Researcher: The target is an NTP pyrophosphohydrolase MazG-like domain-containing protein from Clostridium.

Target sequence: MMIKFMQLGKNPVTGEDNEKDTWELINKDFKEESNEMLEAIQEGKLIHIAEETFDVIQVCIRSLVLLKKNGINLEVENKQHNKKLVKRRWNYLRFIRVFWDK

Starting nanobody, numbered sequentially along the chain: QVQLVETGGGLVQPGGSLRLSCTASGYAIYYHFNNWVRQAPGKGLEWLSGIRSSRGSAYYVDSVKGRFTISRDNAKNTLYLQMNSLQPDDTAVYFCARSRGIYRIFEFSYWGQGTQVTVSS

Backbone model:
């Protein structure tokens, strides 16, 4: 199974421009999208839960993009994160691989 | 329970003004993307305006820019649409609606019952 996420740019309707993203904007948008996801879970409709889950992931992708722009090596931090999970006694079922296209 | 209730519709002459209100309960409008949408007789839904709750920015379809103004009062949990220079083509049922988030601004999770605006001489 393969799923793809777009790295979004500018929305001409709202004037939002993810190339000019900030931690303040990510914070506000995460609060909004996470609330939508919580409401979808309470509603219990799986297609709405899926839609809101992908919206939250989009905000998290913006966080990763901004970290990368600020000099964070995402591969190094991801490897360290996984090592800490194993050290804290988590078993894992599989890896889910994420590729950053050129 | 999330509920949206529109008020302020009515009959007005061409060139007139109306202010619509939408009172929300069950959620705080500050944390959500809120909109006005209308449906003219025999036509589909037309998005008019939206406001991003946490950023305060307002957005408009070109046909109403300069005539309509969306606003909110967070203390009253109420969304407003000030409509000026009304014309017969503005005759419609007007709804307030909450978007399903910032990536799906034209998909709506909750709707009000609508309020009728009629512009005729």

Modeller: Every structure and every effect on binding here is computed rather than measured, a judgement drawn from how a structure prediction model rates the interface.

Researcher: What happens with Y to E at position 103, in the binder's CDR3?

Modeller: The tyrosine lies against target L8, D55, Q58 and V59 and hydrogen bonds to R62. With glutamate, the modelled interface deteriorates sharply, and the mutant cannot be placed reliably on the target. Losing the ring while bringing a negative charge near target D55 is the likely cause. The starting sequence remains the working design.

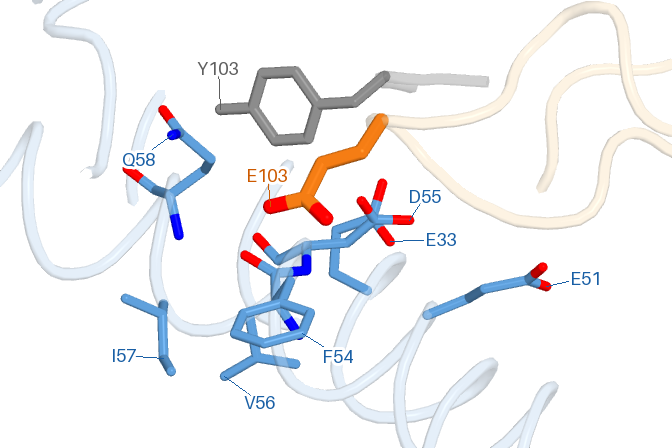
Y to E at position 103, laid onto the earlier design's pose, with the old side chain gray, the new one orange and target residues, including E33, D55 and Q58, blue. In every panel, a dashed line is a polar contact in that particular model; the text counts only contacts that most of the models share.

Researcher: And I to L at position 105, in the same loop?

Modeller: The isoleucine only grazes target V13 and T14. The modelled interface is essentially unchanged, so the mutation is not kept. Leucine rests against target T14, but the two similar hydrophobic side chains seem to serve equally well.

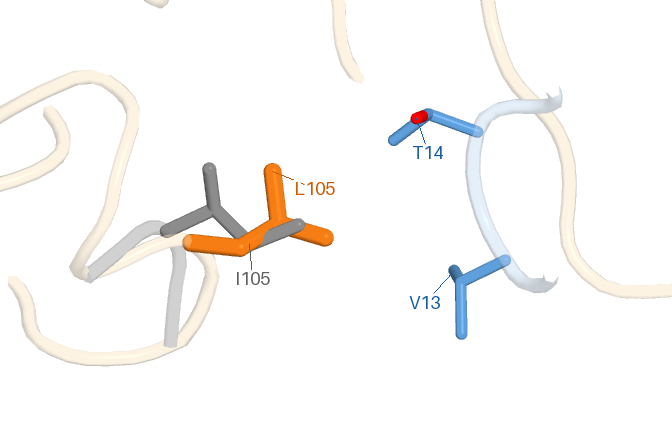
I to L at position 105, with target V13 and T14.

Researcher: What about Y to D at position 30, in CDR1?

Modeller: The tyrosine has no lasting contact with the target. This mutant is expected to be a stronger binder and becomes the working design. The aspartate has no consistent partner either, so the contacts do not explain the gain.

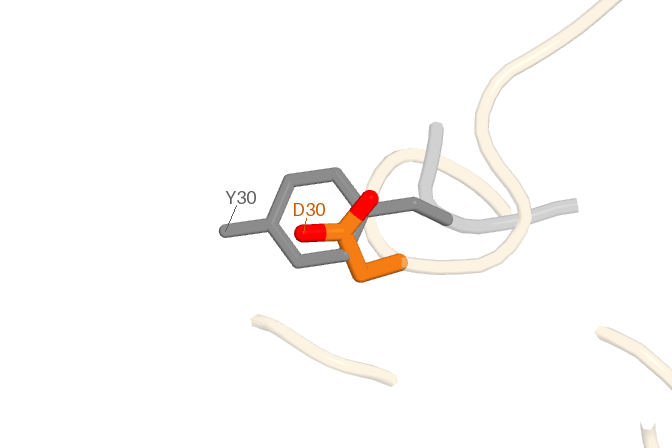
Y to D at position 30, with no target residue close enough to draw.

Researcher: How does Y to N at position 31 fare, next door?

Modeller: That tyrosine brushes target K31 and E32. Predicted binding stays about the same, and the working design keeps Y31. Asparagine makes only glancing contact with target E32, suggesting that neither side chain contributes much.

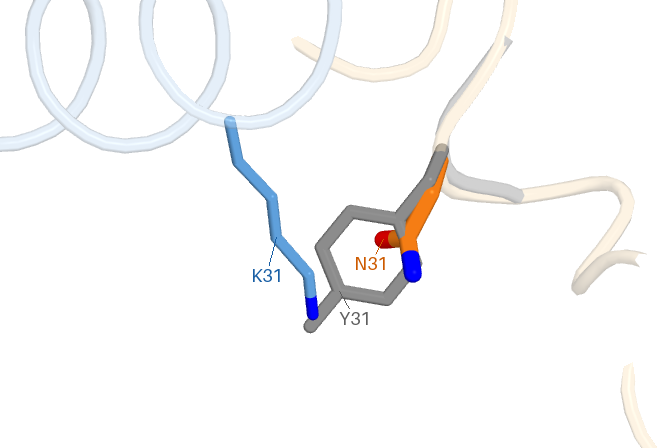
Y to N at position 31, with target K31.

Researcher: With D30 in the binder, what does Y to E at position 103 do?

Modeller: The tyrosine still sits among target L8, D55, Q58 and V59, with its hydrogen bond to R62. The mutant is again expected to be a far weaker binder and is dropped. No dependable pose emerges, probably because a short acid cannot stand in for a ring beside target D55.

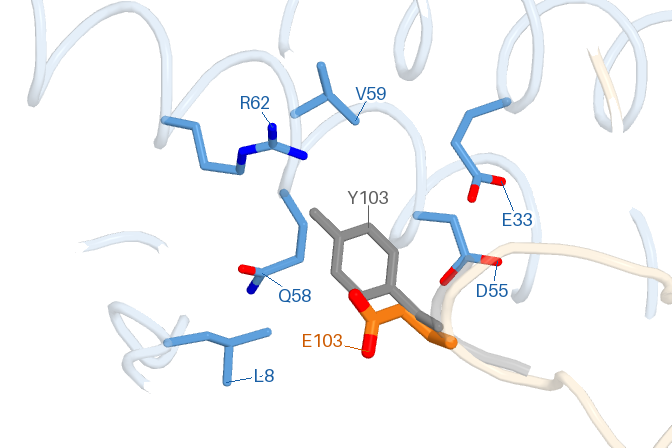
Y to E at position 103, with target L8, E33, D55, Q58, V59 and R62.

Researcher: What about G to K at position 101, also in CDR3?

Modeller: The glycine lightly touches target E32, E33 and E36. The modelled interface deteriorates severely, so glycine stays. The mutant has no reliable placement. Although lysine complements those acids in charge, there may be no room for it, or the loop may need a backbone shape that glycine adopts more easily.

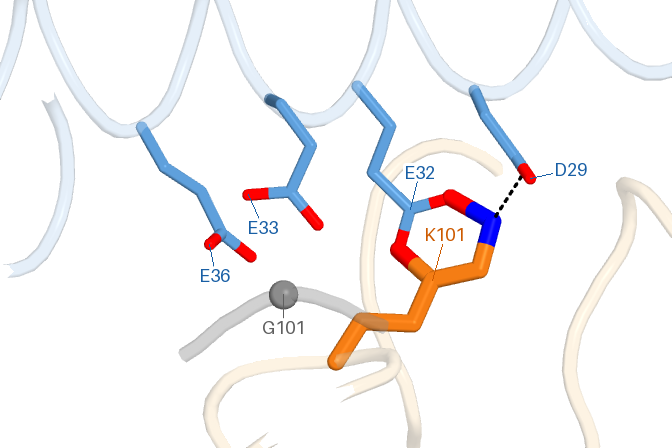
G to K at position 101, with target D29, E32, E33 and E36.

Researcher: And Y to F at position 103?

Modeller: The tyrosine combines packing against target L8, D55, Q58 and V59 with a hydrogen bond to R62. This mutant is expected to be a weaker binder and is set aside. Phenylalanine preserves the packing and adds target E33, but loses the bond to R62. Since it lacks only the hydroxyl, that group appears to matter.

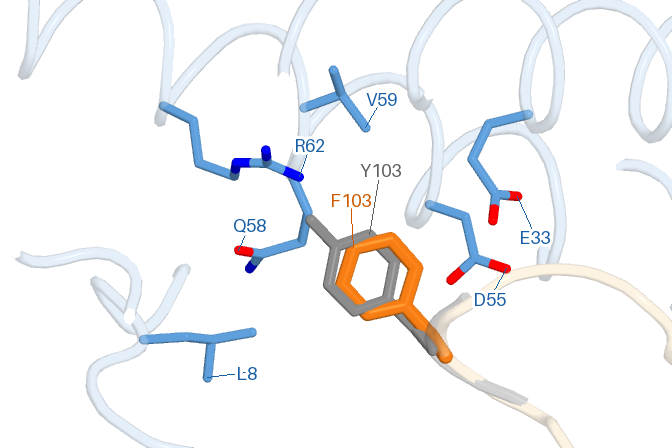
Y to F at position 103, with target L8, E33, D55, Q58, V59 and R62.

Researcher: What comes of I to K at position 102?

Modeller: This CDR3 isoleucine rests on target D29 and E33, and its backbone hydrogen bonds to E33. The modelled interface deteriorates, and isoleucine is retained. Lysine keeps the backbone bond and forms salt bridges with target E16 and D29, but comes close to the positive R62. Binder S54 and R55 also lose their packing against target K28 and E16, respectively. Repulsion and lost packing may outweigh the new bridges.

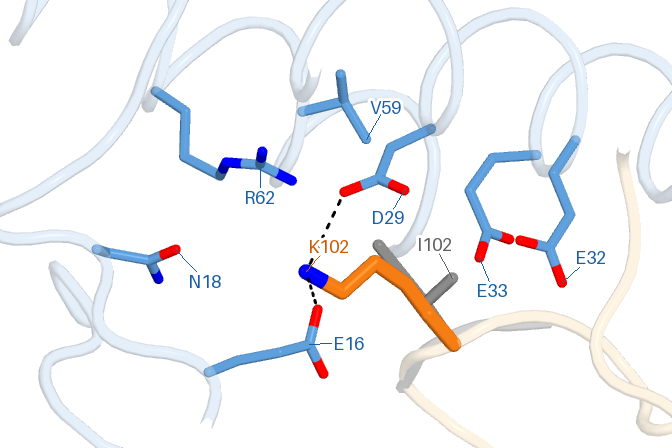
I to K at position 102, with target residues including E16, D29, E33 and R62.

Researcher: How about S to Y at position 109, further along CDR3?

Modeller: The serine just reaches target E36. The mutant is expected to be a weaker binder, so it is not carried forward. Tyrosine hydrogen bonds to target E43 and K45 and lies against E43 and H48. Some packing is gained elsewhere, but hydrogen bonds disappear between binder F33 and target E32, and between binder R104 and target E51. The larger residue may shift the binder away from those bonds.

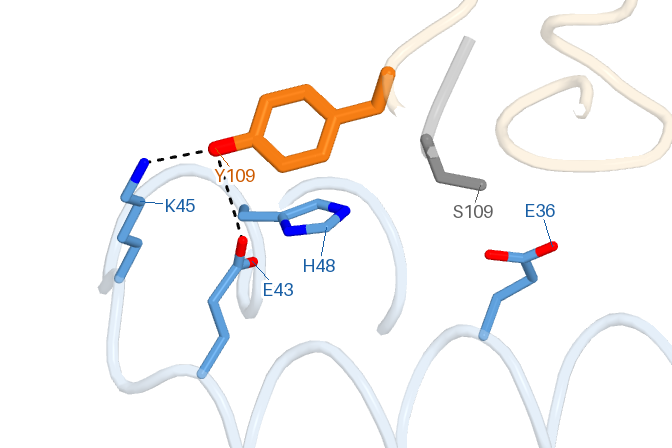
S to Y at position 109, with target E36, E43, K45 and H48.

Researcher: In CDR2, what does R to T at position 52 do?

Modeller: The arginine forms salt bridges with target E16, D29 and E32. The modelled interface improves, and T52 joins D30 in the working design. Threonine sits against target T14. In CDR1, D30 gains a salt bridge with target K28, Y31 packs against that same lysine, and H32 against target E36. Binder R55 is no longer near the like charge of target R62, though it loses packing with target E16, and binder Y59 loses a hydrogen bond to target T14. A smaller residue may let the loops settle more favorably.

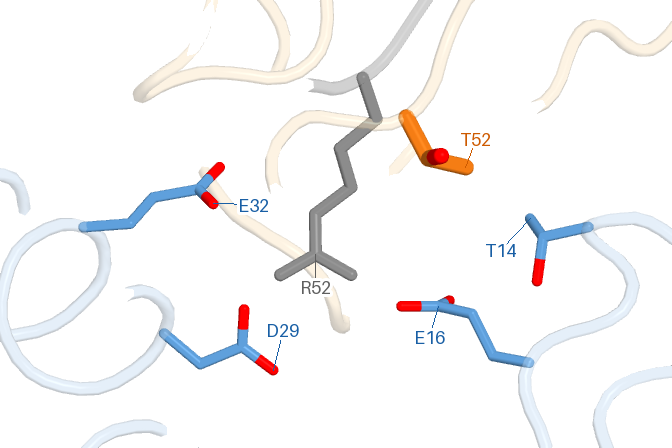
R to T at position 52, with target T14, E16, D29 and E32.

Researcher: And S to D at position 99, in CDR3?

Modeller: The serine has only marginal contact with target E36. A far weaker binder is expected, and the mutation is discarded. Aspartate touches E36 just as lightly, while binder H32 loses its contacts with target N35 and binder F33 its backbone bond to target E32. An added negative charge near this acidic helix plausibly disturbs the seating of CDR1.

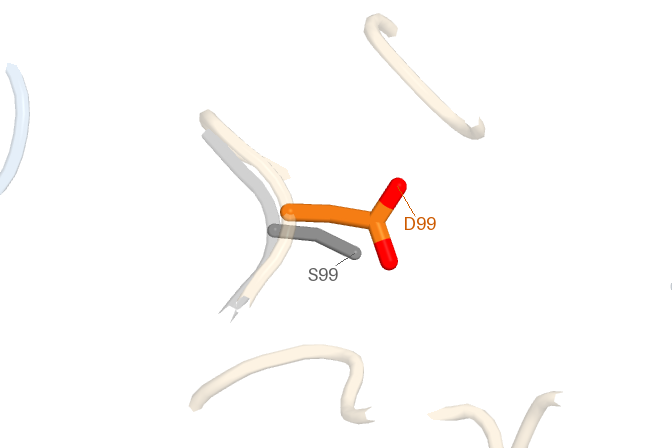
S to D at position 99, with no target residue near enough to show.

Researcher: What about H to K at position 32, in CDR1?

Modeller: The histidine lies along target E32, N35 and E36, hydrogen bonding to the latter two. The modelled interface holds about level, so histidine stays. Lysine hydrogen bonds to target N35 and the backbone of E32 and makes a salt bridge with E36, apparently an even exchange of polar contacts.

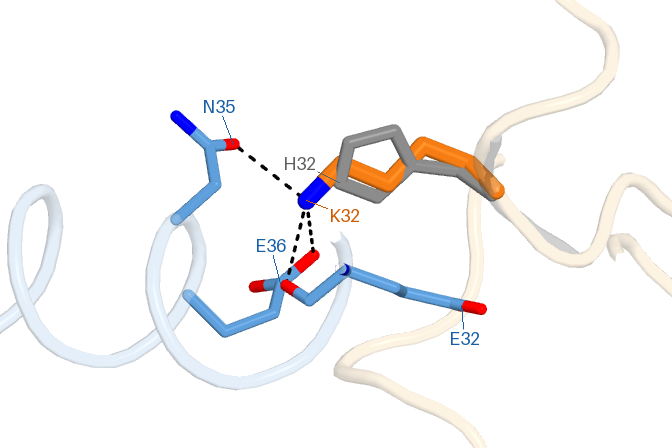
H to K at position 32, with target E32, N35 and E36.

Researcher: How does F to S at position 106 fare?

Modeller: This CDR3 phenylalanine only skims target V13. The modelled interface deteriorates greatly, and the working design keeps F106. Serine finds no stable contact, and binder R104 loses its hydrogen bond to the backbone of target E51. Direct contacts hardly explain so large an effect; the ring may support the loop's shape.

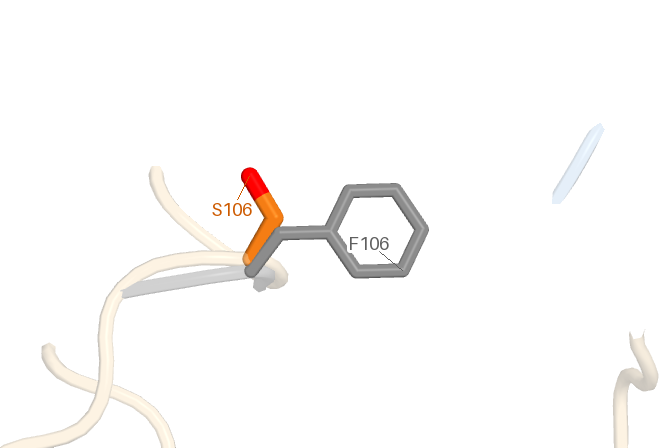
F to S at position 106, with no target residue close enough to draw.

Researcher: And Y to N at position 103?

Modeller: The tyrosine still contacts target L8, D55, Q58 and V59 and bonds to R62. This mutant is expected to be a much weaker binder and is rejected. It has no trustworthy pose. Asparagine is neutral, so charge alone is unlikely to explain the pattern here: both replacements lacking a ring cost more than phenylalanine does.

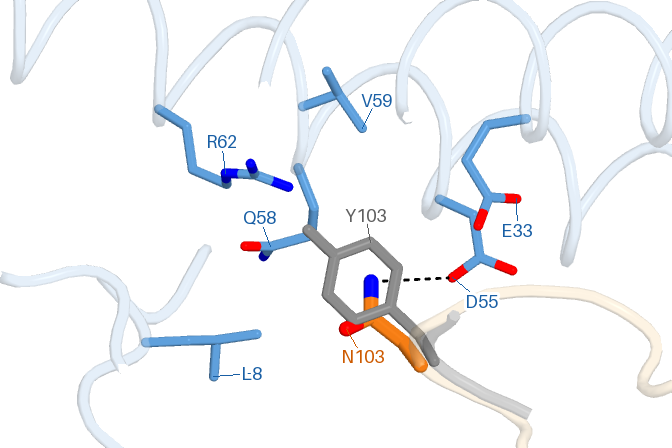
Y to N at position 103, with target L8, E33, D55, Q58, V59 and R62.

Researcher: What happens with R to W at position 104, beside it?

Modeller: The arginine runs along target E51 and D55, hydrogen bonding to the backbone of E51 and forming a salt bridge with D55. The modelled interface deteriorates heavily, so arginine remains. Tryptophan makes only a hydrogen bond to target D55. This acidic patch probably suits a flexible, positive side chain better than a bulky, neutral one.

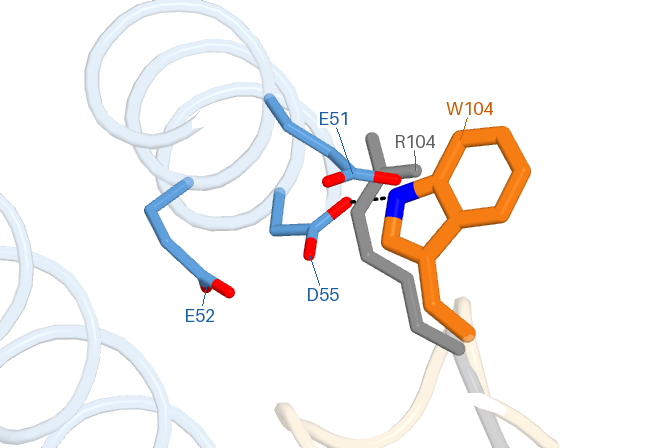
R to W at position 104, with target E51, E52 and D55.

Researcher: With T52 in the binder, what does Y to N at position 31 do?

Modeller: The tyrosine now leans on target K28 and K31. Predicted binding is again about unchanged, and the mutation is not adopted. Asparagine merely grazes target E32, so the ring's packing seems dispensable.

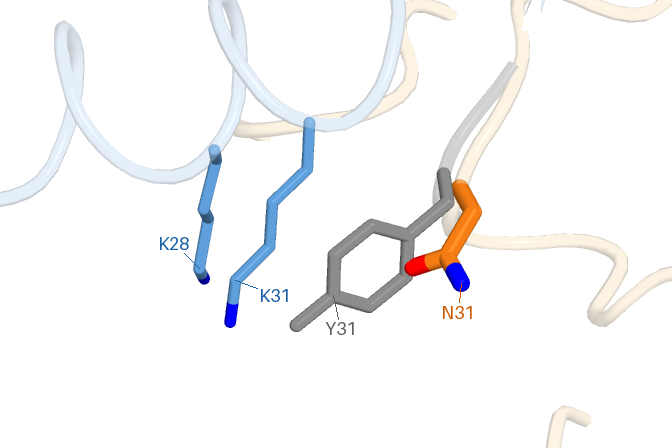
Y to N at position 31, with target K28 and K31.

Researcher: What about F to V at position 33, in CDR1?

Modeller: The phenylalanine presses against target E16, and its backbone hydrogen bonds to target E32. The mutant is expected to be a stronger binder and becomes the working design. Valine keeps the backbone bond, while binder T52 and R55 both gain packing with target E16, and T52 also hydrogen bonds to it. Removing the ring may open that glutamate to more suitable polar partners.

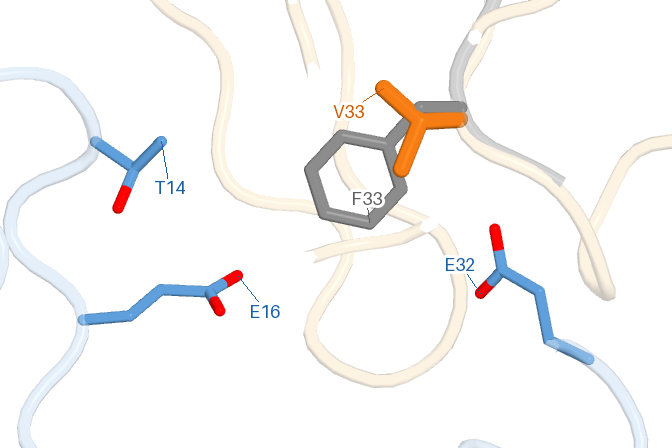
F to V at position 33, with target T14, E16 and E32.

Researcher: And V to A at position 33?

Modeller: The valine contacts the target through its backbone bond to E32. With alanine the modelled interface deteriorates, so valine stays. That bond fades to a faint contact, and binder Y103 loses packing against target E33. Some side-chain bulk is probably needed to hold the backbone in place.

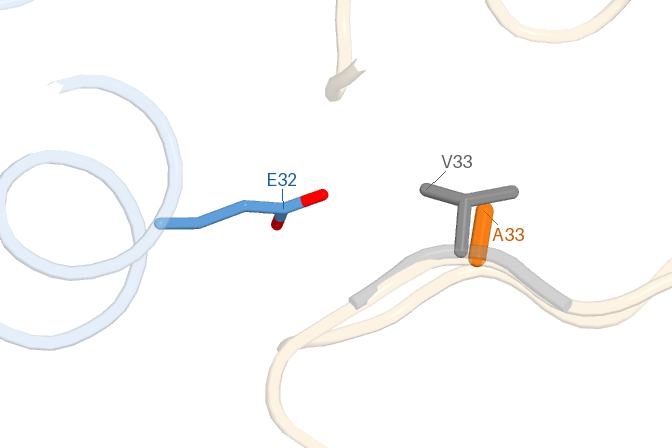
V to A at position 33, with target E32.

Researcher: Which design is best overall?

Modeller: The one combining Y to D at position 30, R to T at position 52 and F to V at position 33. It is expected to be a far stronger binder than the start, with moderate confidence in its predicted interface.

Final sequence: QVQLVETGGGLVQPGGSLRLSCTASGYAIDYHVNNWVRQAPGKGLEWLSGITSSRGSAYYVDSVKGRFTISRDNAKNTLYLQMNSLQPDDTAVYFCARSRGIYRIFEFSYWGQGTQVTVSS

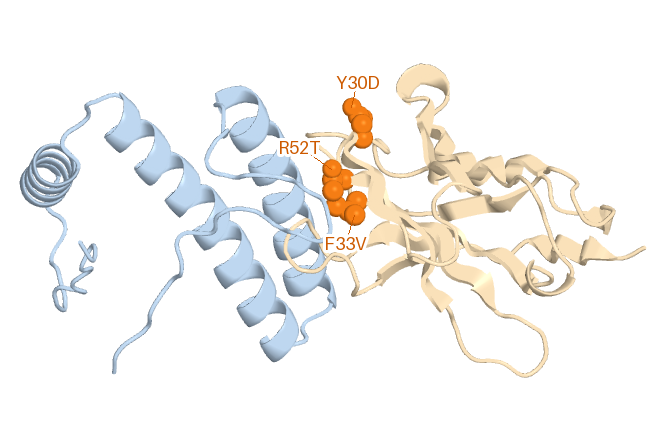
The whole final complex, with the target pale blue, the binder pale orange and the side chains that differ from the start as orange spheres.

Researcher: What does this target want from a binder?

Modeller: The predictions favor a CDR3 fitted closely to the target's largely acidic helices. In the binder, that means glycine at 101, hydrophobic isoleucine at 102, tyrosine with both ring and hydroxyl at 103, arginine at 104 facing target D55, and phenylalanine at 106. Binder R98 and R100 also form salt bridges with target glutamates, though no mutant tests them.

In the other loops, they favor a small polar threonine at 52 and a medium-sized valine at 33, apparently leaving room around target E16, along with aspartate at 30, which ends up paired with target K28. Binder position 32 accepts histidine or lysine for bonding to target N35 and E36, while 31 tolerates asparagine and 105 leucine.

They disfavor acids at binder positions 99 and 103, loss of the ring at 103 or 106, tryptophan at 104, tyrosine at 109 and alanine at 33. Positive charge alone is not enough on this acidic surface: lysine at 101 or 102 is predicted to weaken binding, so a charged side chain seems to help only where it also fits.